# Reading side-chain swaps at an antibody interface with CutA

The target is CutA, a divalent-cation tolerance protein from Escherichia coli. The site spans strands bearing aromatic and acidic side chains, neighbouring loops and parts of helices.

CutA sequence: MLDEKSSNTASVVVLCTAPDEATAQDLAAKVLAEKLAACATLIPGATSLYYWEGKLEQEYEVQMILKTTVSHQQALLECLKSHHPYQTPELLVLPVTHGDTDYLSWLNASLR

Starting antibody Fv: VH: QVQLVQSGAEVKKPGASVKVSCKAFGYTFTNSYDHWVRQAPGQGLEWVGWINLDSGETRYAQKFQGRVTMTRDTSISTAYMELSRLRSDDTAVYYCARGPPKPHKRDTIYWGQGTMVTVSS VL: DIQMTQSPSSVSASVGDRVTIACQASQSVLGQLNWYQQRPGKAPQLLIYKAAYLQSGVPSRFSGSGSGTDFTLTINSLQPEDFATYYCQQDQDSMWTFGGGTKLEIK

Folding the sequences together gives this model.
Amino acid sequence: MLDEKSSNTASVVVLCTAPDEATAQDLAAKVLAEKLAACATLIPGATSLYYWEGKLEQEYEVQMILKTTVSHQQALLECLKSHHPYQTPELLVLPVTHGDTDYLSWLNASLR
Amino acid sequence: QVQLVQSGAEVKKPGASVKVSCKAFGYTFTNSYDHWVRQAPGQGLEWVGWINLDSGETRYAQKFQGRVTMTRDTSISTAYMELSRLRSDDTAVYYCARGPPKPHKRDTIYWGQGTMVTVSS
Amino acid sequence: DIQMTQSPSSVSASVGDRVTIACQASQSVLGQLNWYQQRPGKAPQLLIYKAAYLQSGVPSRFSGSGSGTDFTLTINSLQPEDFATYYCQQDQDSMWTFGGGTKLEIK
């Protein structure tokens, strides 16, 4: 049973940044309505630092944390990318190794 | 300021080949696609293909398979499109276009000024 | 290949009018739809990306909507500089396909 849950119904968190709260809310609403994610937590006030063309860039962003399952993650990433204003948005999948049983049950029941 | 500059107009006879260049200024083009799009006089835009400037991988529209070759020289930030066995209906303006893959911010799609290729007997 | 059907092929309109241009994909492109403006003798210029986001410097009288297969470009209160040809372009998997264009002319 643990191997099956870790492979197909296992939960994942997706990290995605957006340029502002309105964009983050629009992306979140879209993926929730399509039942590709159970929850999207939006955290404003992120600062992203990175090198681009040899220069240190600084961007102010909203951090999105989306909760879904392994079986839904590809469709979620495709939906986010296709509607995202960036050409190359942050889209990172992190496995959930353990979670509260009631929360994970709710998460799975919220998806299509 | 990013700018794409293409080579000058070409006049060719049917059966010849043409090689159009597209050089970038203000951008070094890591992991970027260089797209080629043509427009016959009075007609719409037609995608020819792309080259990934990092890997050299190419993809061509089916209509151009076997006649188009795209290459790049990353040391001079230049992409090339060569079209062989030219026909009169290859007469068009040929554009290059690039969308830099900047993370954490949207950049635009840059277009070259276009290169007129005329194929006539 | 994904076919892009653009309508109408031409529109005659007056300054101050509202114009709507439609674009339909043969299969879903999700939100991967761009709109371009092209003036005679010039390269295309990006107006709208990802169906609905205005490119920097584009006036707010331009708007885009749609997802999946059906997309719309709307120009409110036309200005003299808006008389040009407009193209939709799908960008799914970096495989580009253009609509046939819509020429917007002065009535």
């Amino acid at each position: 049973m643990l191997d099956e849950k870790s492979s197909n119904t296992a939960s994942v968190v997706v990290l995605c940044t957006a340029p502002d709260e309105a964009t983050a809310q629009d992306l979140a609403a879209k993926v929730l309505a399509e039942k590709l994610a159970a929850c999207a937590t939006l955290i404003p006030g992120a600062t992203s630092l990175y090198y681009w063309e040899g220069k240190l860039e600084q961007e102010y962003e909203v951090q999105m944390i989306l909760k879904t399952t392994v079986s839904h993650q590809q469709a979620l990433l495709e939906c986010l990318k296709s509607h995202h204003p960036y050409q190359t948005p942050e889209l990172l999948v992190l496995p959930v190794t353990h979670g509260d049983t009631d929360y994970l049950s709710w998460l799975n029941a919220s998806l299509r | 300021q990013v700018q794409l500059v293409q080579s000058g107009a070409e006049v060719k006879k049917p059966g010849a080949s043409v090689k159009v260049s597209c050089k970038a200024f203000g951008y070094t083009f890591t992991n970027s696609y260089d797209h080629w799009v043509r427009q016959a006089p009075g007609q719409g835009l037609e995608w020819v293909g792309w080259i990934n400037l990092d890997s050299g991988e190419t993809r061509y529209a089916q209509k151009f398979q076997g006649r188009v070759t795209m290459t790049r020289d990353t040391s001079i930030s230049t992409a090339y499109m060569e079209l062989s066995r030219l026909r009169s209906d290859d007469t068009a303006v040929y554009y290059c276009a690039r969308g830099p893959p900047k993370p954490h911010k949207r950049d635009t799609i840059y277009w070259g000024q276009g290169t007129m290729v005329t194929v006539s007997s | 290949d994904i076919q892009m059907t653009q309508s109408p092929s031409s529109v005659s309109a007056s300054v101050g009018d509202r114009v709507t241009i439609a674009c339909q994909a043969s299969q879903s492109v999700l939100g991967q739809l761009n709109w371009y403006q092209q003036r005679p003798g010039k390269a295309p210029q990006l107006l709208i990306y990802k169906a609905a986001y205005l490119q920097s410097g584009v006036p707010s009288r331009f708007s885009g909507s749609g997802s999946g297969t059906d997309f719309t470009l709307t120009i409110n209160s036309l200005q003299p500089e808006d008389f040009a040809t407009y193209y939709c372009q799908q960008d799914q998997d970096s495989m580009w396909t253009f609509g046939g264009g819509t020429k917007l002319e002065i009535k």

All structures here are predicted, and every binding outcome is computed from them rather than measured. Antibody residues carry HC (heavy chain) or LC (light chain) and are numbered sequentially along each chain; unprefixed residues belong to CutA. Each mutant is built on, and compared with, the best design so far, called the parent.

## 1. HC K105L / LC Y49L

HC K105, in CDR-H3, forms a salt bridge with E59, while framework residue LC Y49 rests on P85. Against the parent, these swaps are predicted to make a far poorer binder.

LC L49 still meets P85, but HC L105 only grazes CutA. The lost charge pair is a likely cause, though neither swap is tested alone.

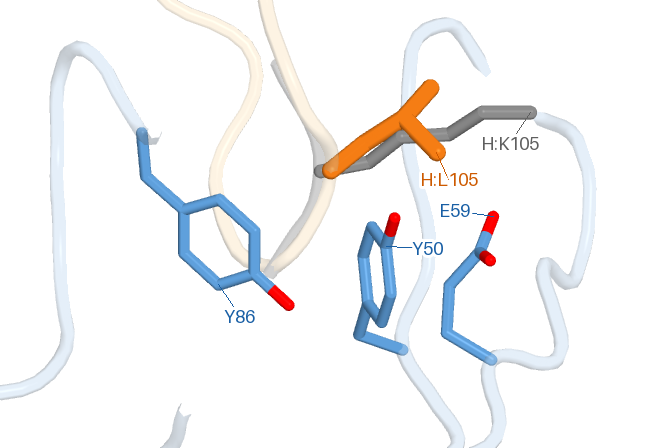
HC K105L is shown with the old side chain gray, the new one orange, and CutA Y50, E59 and Y86 blue. In every panel, a dashed line is a polar contact in that particular model; the description keeps to bonds found in a majority of the models.

## 2. HC K102H / LC L30K / LC Q32D

HC K102 lies against Y50 and W52 and pairs with E57. In CDR-L1, LC L30 touches E78 and S82, and LC Q32 touches S82. The mutant is likely a better binder, and becomes the parent.

HC H102 keeps the aromatic contacts and hydrogen-bonds to E57, while LC D32 stays on S82. New salt bridges join LC K30 to E78 and HC R106 to D20. Better charge matching may help, but no single swap can take the credit.

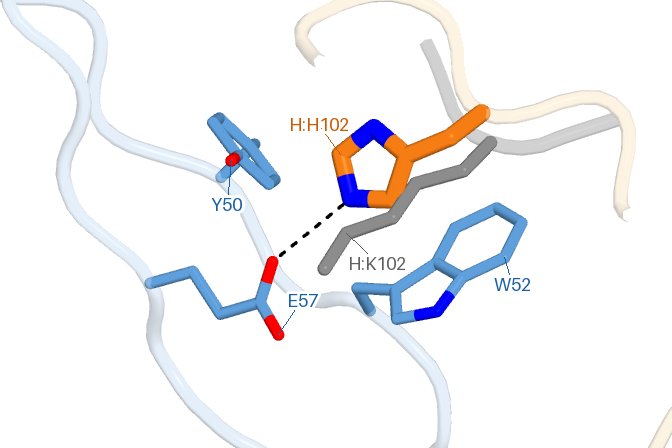
HC K102H is shown with CutA Y50, W52 and E57.

## 3. HC H104S

HC H104 packs against Y50 and E61, hydrogen-bonding to E61 and, through its backbone, to Y86. The prediction: serine weakens binding to CutA.

HC S104 retains these bonds and still touches Y50, which suggests that the ring's bulk contributes something hydrogen bonding cannot replace.

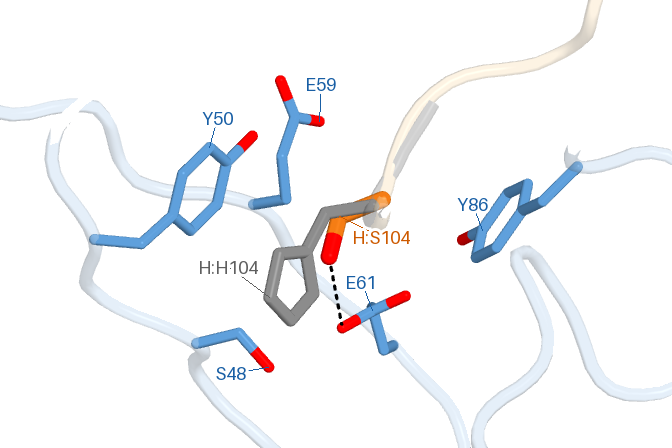
HC H104S is shown with CutA Y50, E59, E61 and Y86.

## 4. LC Y53F

LC Y53, in CDR-L2, contacts T23 and P85 and hydrogen-bonds to the H83 backbone. Compared with the parent, this swap is predicted to give a poorer binder.

LC F53 sits against H84 and P85 but has no hydroxyl to offer H83, probably explaining the decline. The LC K30 salt bridge also disappears.

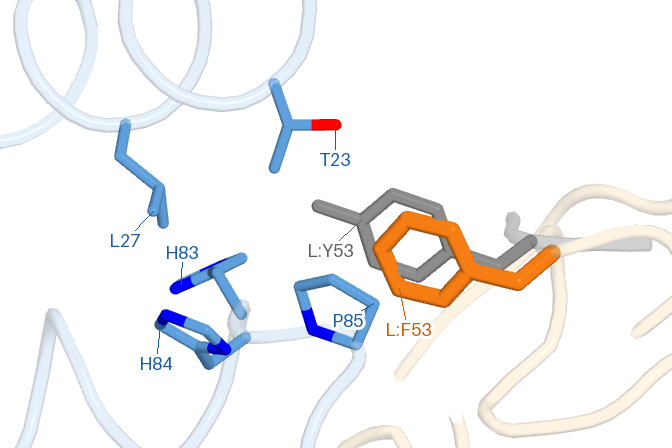
LC Y53F is shown with CutA T23, H83, H84 and P85.

## 5. HC K105Y

In this parent, HC K105 forms salt bridges with E57 and E59. With tyrosine here, the mutant is likely a far poorer binder.

HC Y105 hydrogen-bonds to E59 and Q87, but the salt bridges vanish, as does the bond between HC H104 and E61. Together with mutant 1, this suggests the acidic patch needs a positive partner.

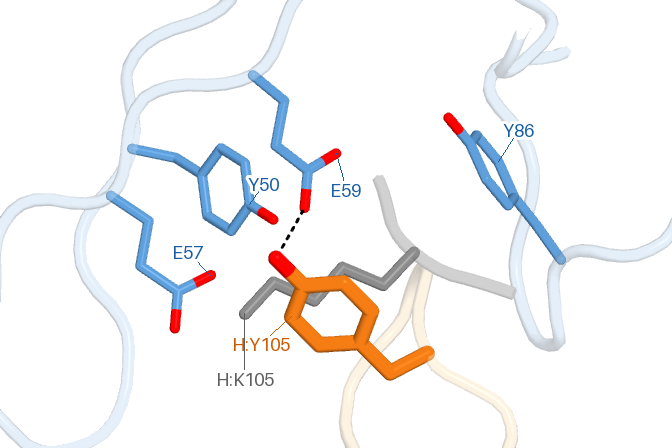
HC K105Y is shown with CutA Y50, E57, E59 and Y86.

## 6. LC K30S / LC G31H

LC K30 pairs with E78 and touches S82, while LC G31 only brushes S82 and H83. In the model, these swaps greatly weaken binding.

Both new residues hydrogen-bond to S82, and LC H31 also bonds to H83. These gains may fail to repay the lost salt bridge, although replacing a flexible glycine could also strain the loop.

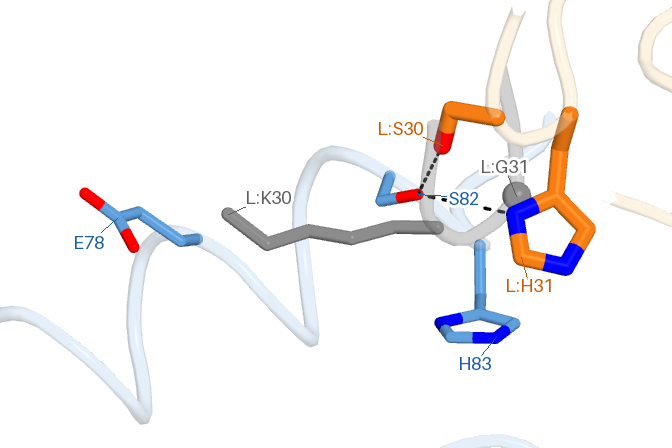
LC K30S / LC G31H is shown with CutA E78, S82 and H83.

## 7. HC P101L / HC D107Y / LC G31Y

HC P101 makes a backbone hydrogen bond to T88. HC D107 bonds backbone to backbone with P85 and touches Q87, and LC G31 skims S82 and H83. Against the parent, binding is predicted to be about unchanged, so the parent stays.

The backbone bonds persist, HC L101 reaches Q87, and LC Y31 engages S82 and H83. However, LC K30, LC D32 and LC K50 lose their packing on S82, so gains and losses may cancel.

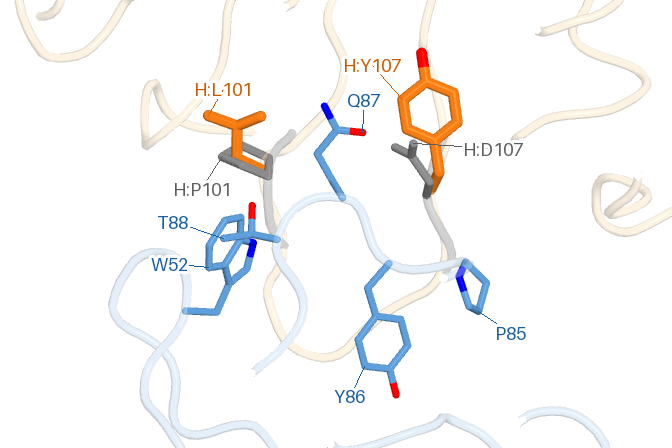
HC P101L / HC D107Y is shown with CutA W52, P85, Q87 and T88.

## 8. HC Y27H

HC Y27, in CDR-H1, leans on E53. The histidine mutant is likely on par with the parent and is not kept.

HC H27 scarcely reaches E53, and HC T28 loses its backbone bond there, suggesting that these contacts contribute little.

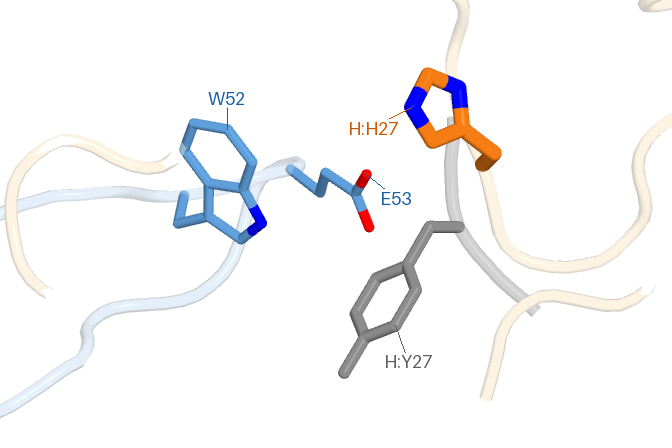
HC Y27H is shown with CutA W52 and E53.

## 9. HC T28D / HC H104M / HC R106F

HC T28 contacts E53, and HC H104 touches Y50 and bonds to E61 and Y86. HC R106 pairs with D20 and rests on P85. The computed result: these swaps sharply weaken binding.

HC M104 meets Y50 and Y86 without hydrogen bonds, while HC D28 and HC F106 hardly contact CutA. Stripping polar contacts from CDR-H3 is a plausible cause, but the individual effects cannot be separated.

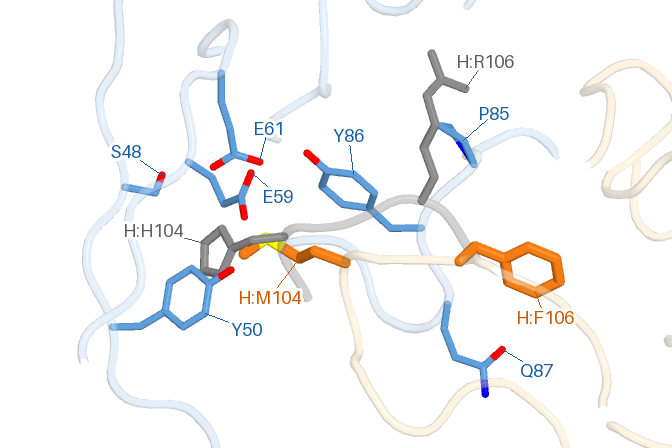
HC H104M / HC R106F is shown with CutA Y50, E61, P85, Y86 and Q87.

## 10. HC Y27D

This swap replaces HC Y27, which lies against E53, with an acid. It is predicted to leave binding about the same, and the parent stays.

HC D27 still touches E53 despite their like charges. As with histidine, the position appears tolerant, perhaps because it sits near the interface's edge.

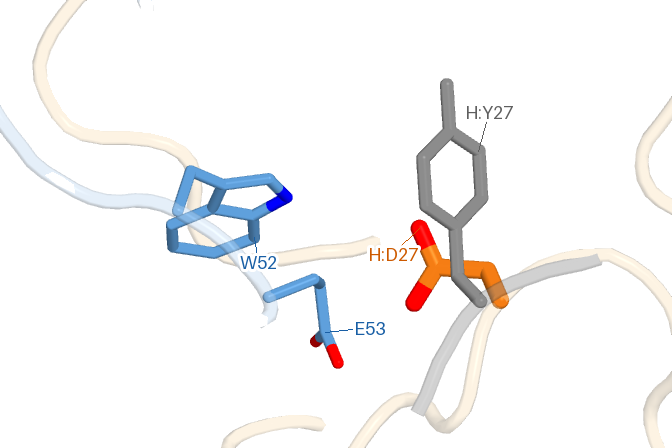
HC Y27D is shown with CutA W52 and E53.

## 11. HC D107Y

HC D107, which bonds to the P85 backbone and touches Q87, now changes alone. The mutant is likely a better binder, and becomes the parent.

HC Y107 makes the same contacts, so these do not explain the gain. Removing a negative charge near an acid-rich site may help. In mutant 7, the accompanying swaps may have masked the benefit.

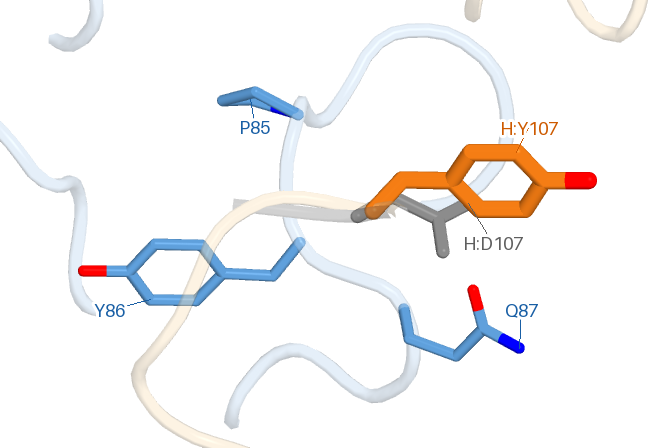
HC D107Y is shown with CutA P85, Y86 and Q87.

## 12. HC Y107N

HC Y107 holds the backbone bond to P85 and lies against Q87. The prediction: asparagine leaves binding essentially as is, so tyrosine stays.

HC N107 keeps the backbone bond and hydrogen-bonds to Q87. Because asparagine resembles an uncharged aspartate, this supports charge removal, more than aromatic bulk, as the reason for the preceding gain.

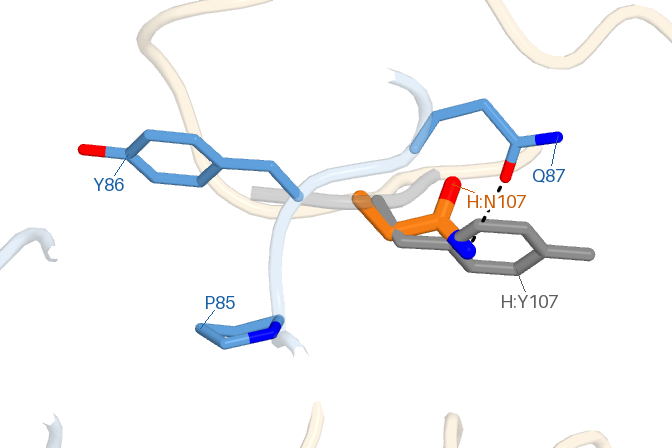
HC Y107N is shown with CutA P85, Y86 and Q87.

## 13. HC H104Y

HC H104 sits against Y50 and bonds to E61 and Y86. Against the parent, tyrosine is predicted to give a comparable binder, and is not adopted.

HC Y104 spreads across S48, Y50, E59 and Y86 and hydrogen-bonds to E90, while HC K105 loses its E59 salt bridge. Broader packing may offset the lost bonds, consistent with a ring suiting this spot better than serine.

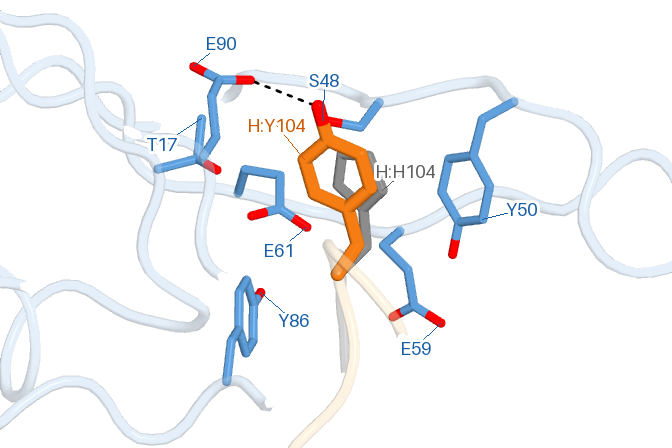
HC H104Y is shown with CutA S48, Y50, E59, E61, Y86 and E90.

## 14. HC P101L / LC Q92K

HC P101 touches W52 in this parent and bonds through its backbone to T88. LC Q92, in CDR-L3, barely reaches S82. The mutant is likely a slightly better binder, and becomes the parent.

HC L101 keeps the T88 bond and packs against Q87, while LC K92 makes no stable contact. The new packing or longer-range charge attraction could contribute, but neither swap is isolated.

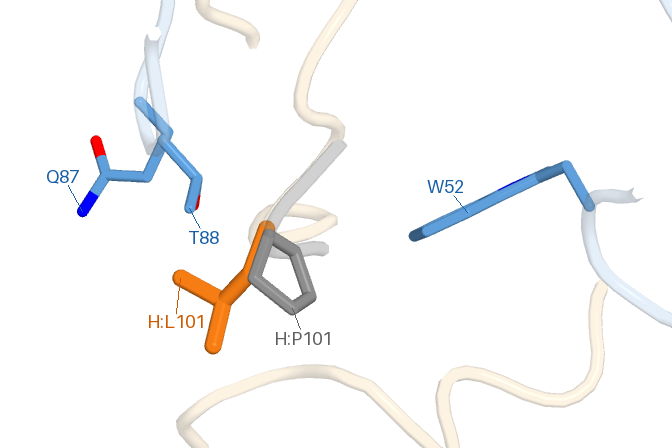
HC P101L is shown with CutA W52, Q87 and T88.

## What CutA asks of a binder

Mutant 14 is the best design overall, predicted to bind far better than the start, with a confidently modelled interface. It carries HC P101L / HC K102H / HC D107Y and LC L30K / LC Q32D / LC Q92K.

Final Fv: VH: QVQLVQSGAEVKKPGASVKVSCKAFGYTFTNSYDHWVRQAPGQGLEWVGWINLDSGETRYAQKFQGRVTMTRDTSISTAYMELSRLRSDDTAVYYCARGPLHPHKRYTIYWGQGTMVTVSS VL: DIQMTQSPSSVSASVGDRVTIACQASQSVKGDLNWYQQRPGKAPQLLIYKAAYLQSGVPSRFSGSGSGTDFTLTINSLQPEDFATYYCQQDKDSMWTFGGGTKLEIK

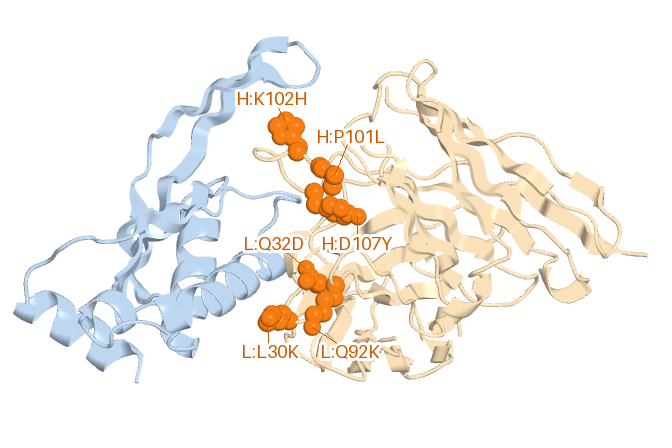
The whole final complex shows CutA in pale blue and the antibody in pale orange, with side chains that differ from the start as orange spheres.

The predictions favor an interface carried by CDR-H3. They prefer lysine at HC 105 facing E57 and E59, a polar ring such as histidine or tyrosine at HC 104, and neutral tyrosine or asparagine at HC 107, whose backbone holds P85. HC H102 against Y50 and W52, and HC R106 opposite D20, also fit, though their evidence comes from combined swaps.

On the light chain, they favor the LC Y53 hydroxyl directed at the H83 backbone and, less certainly, a positive charge at LC 30 beside E78.

HC 27 tolerates varied side chains. Elsewhere, the predictions argue against shrinking HC 104 to serine, leaving an acid at HC 107, or trading the lysines that face CutA's glutamates for neutral residues, even ones that form new hydrogen bonds.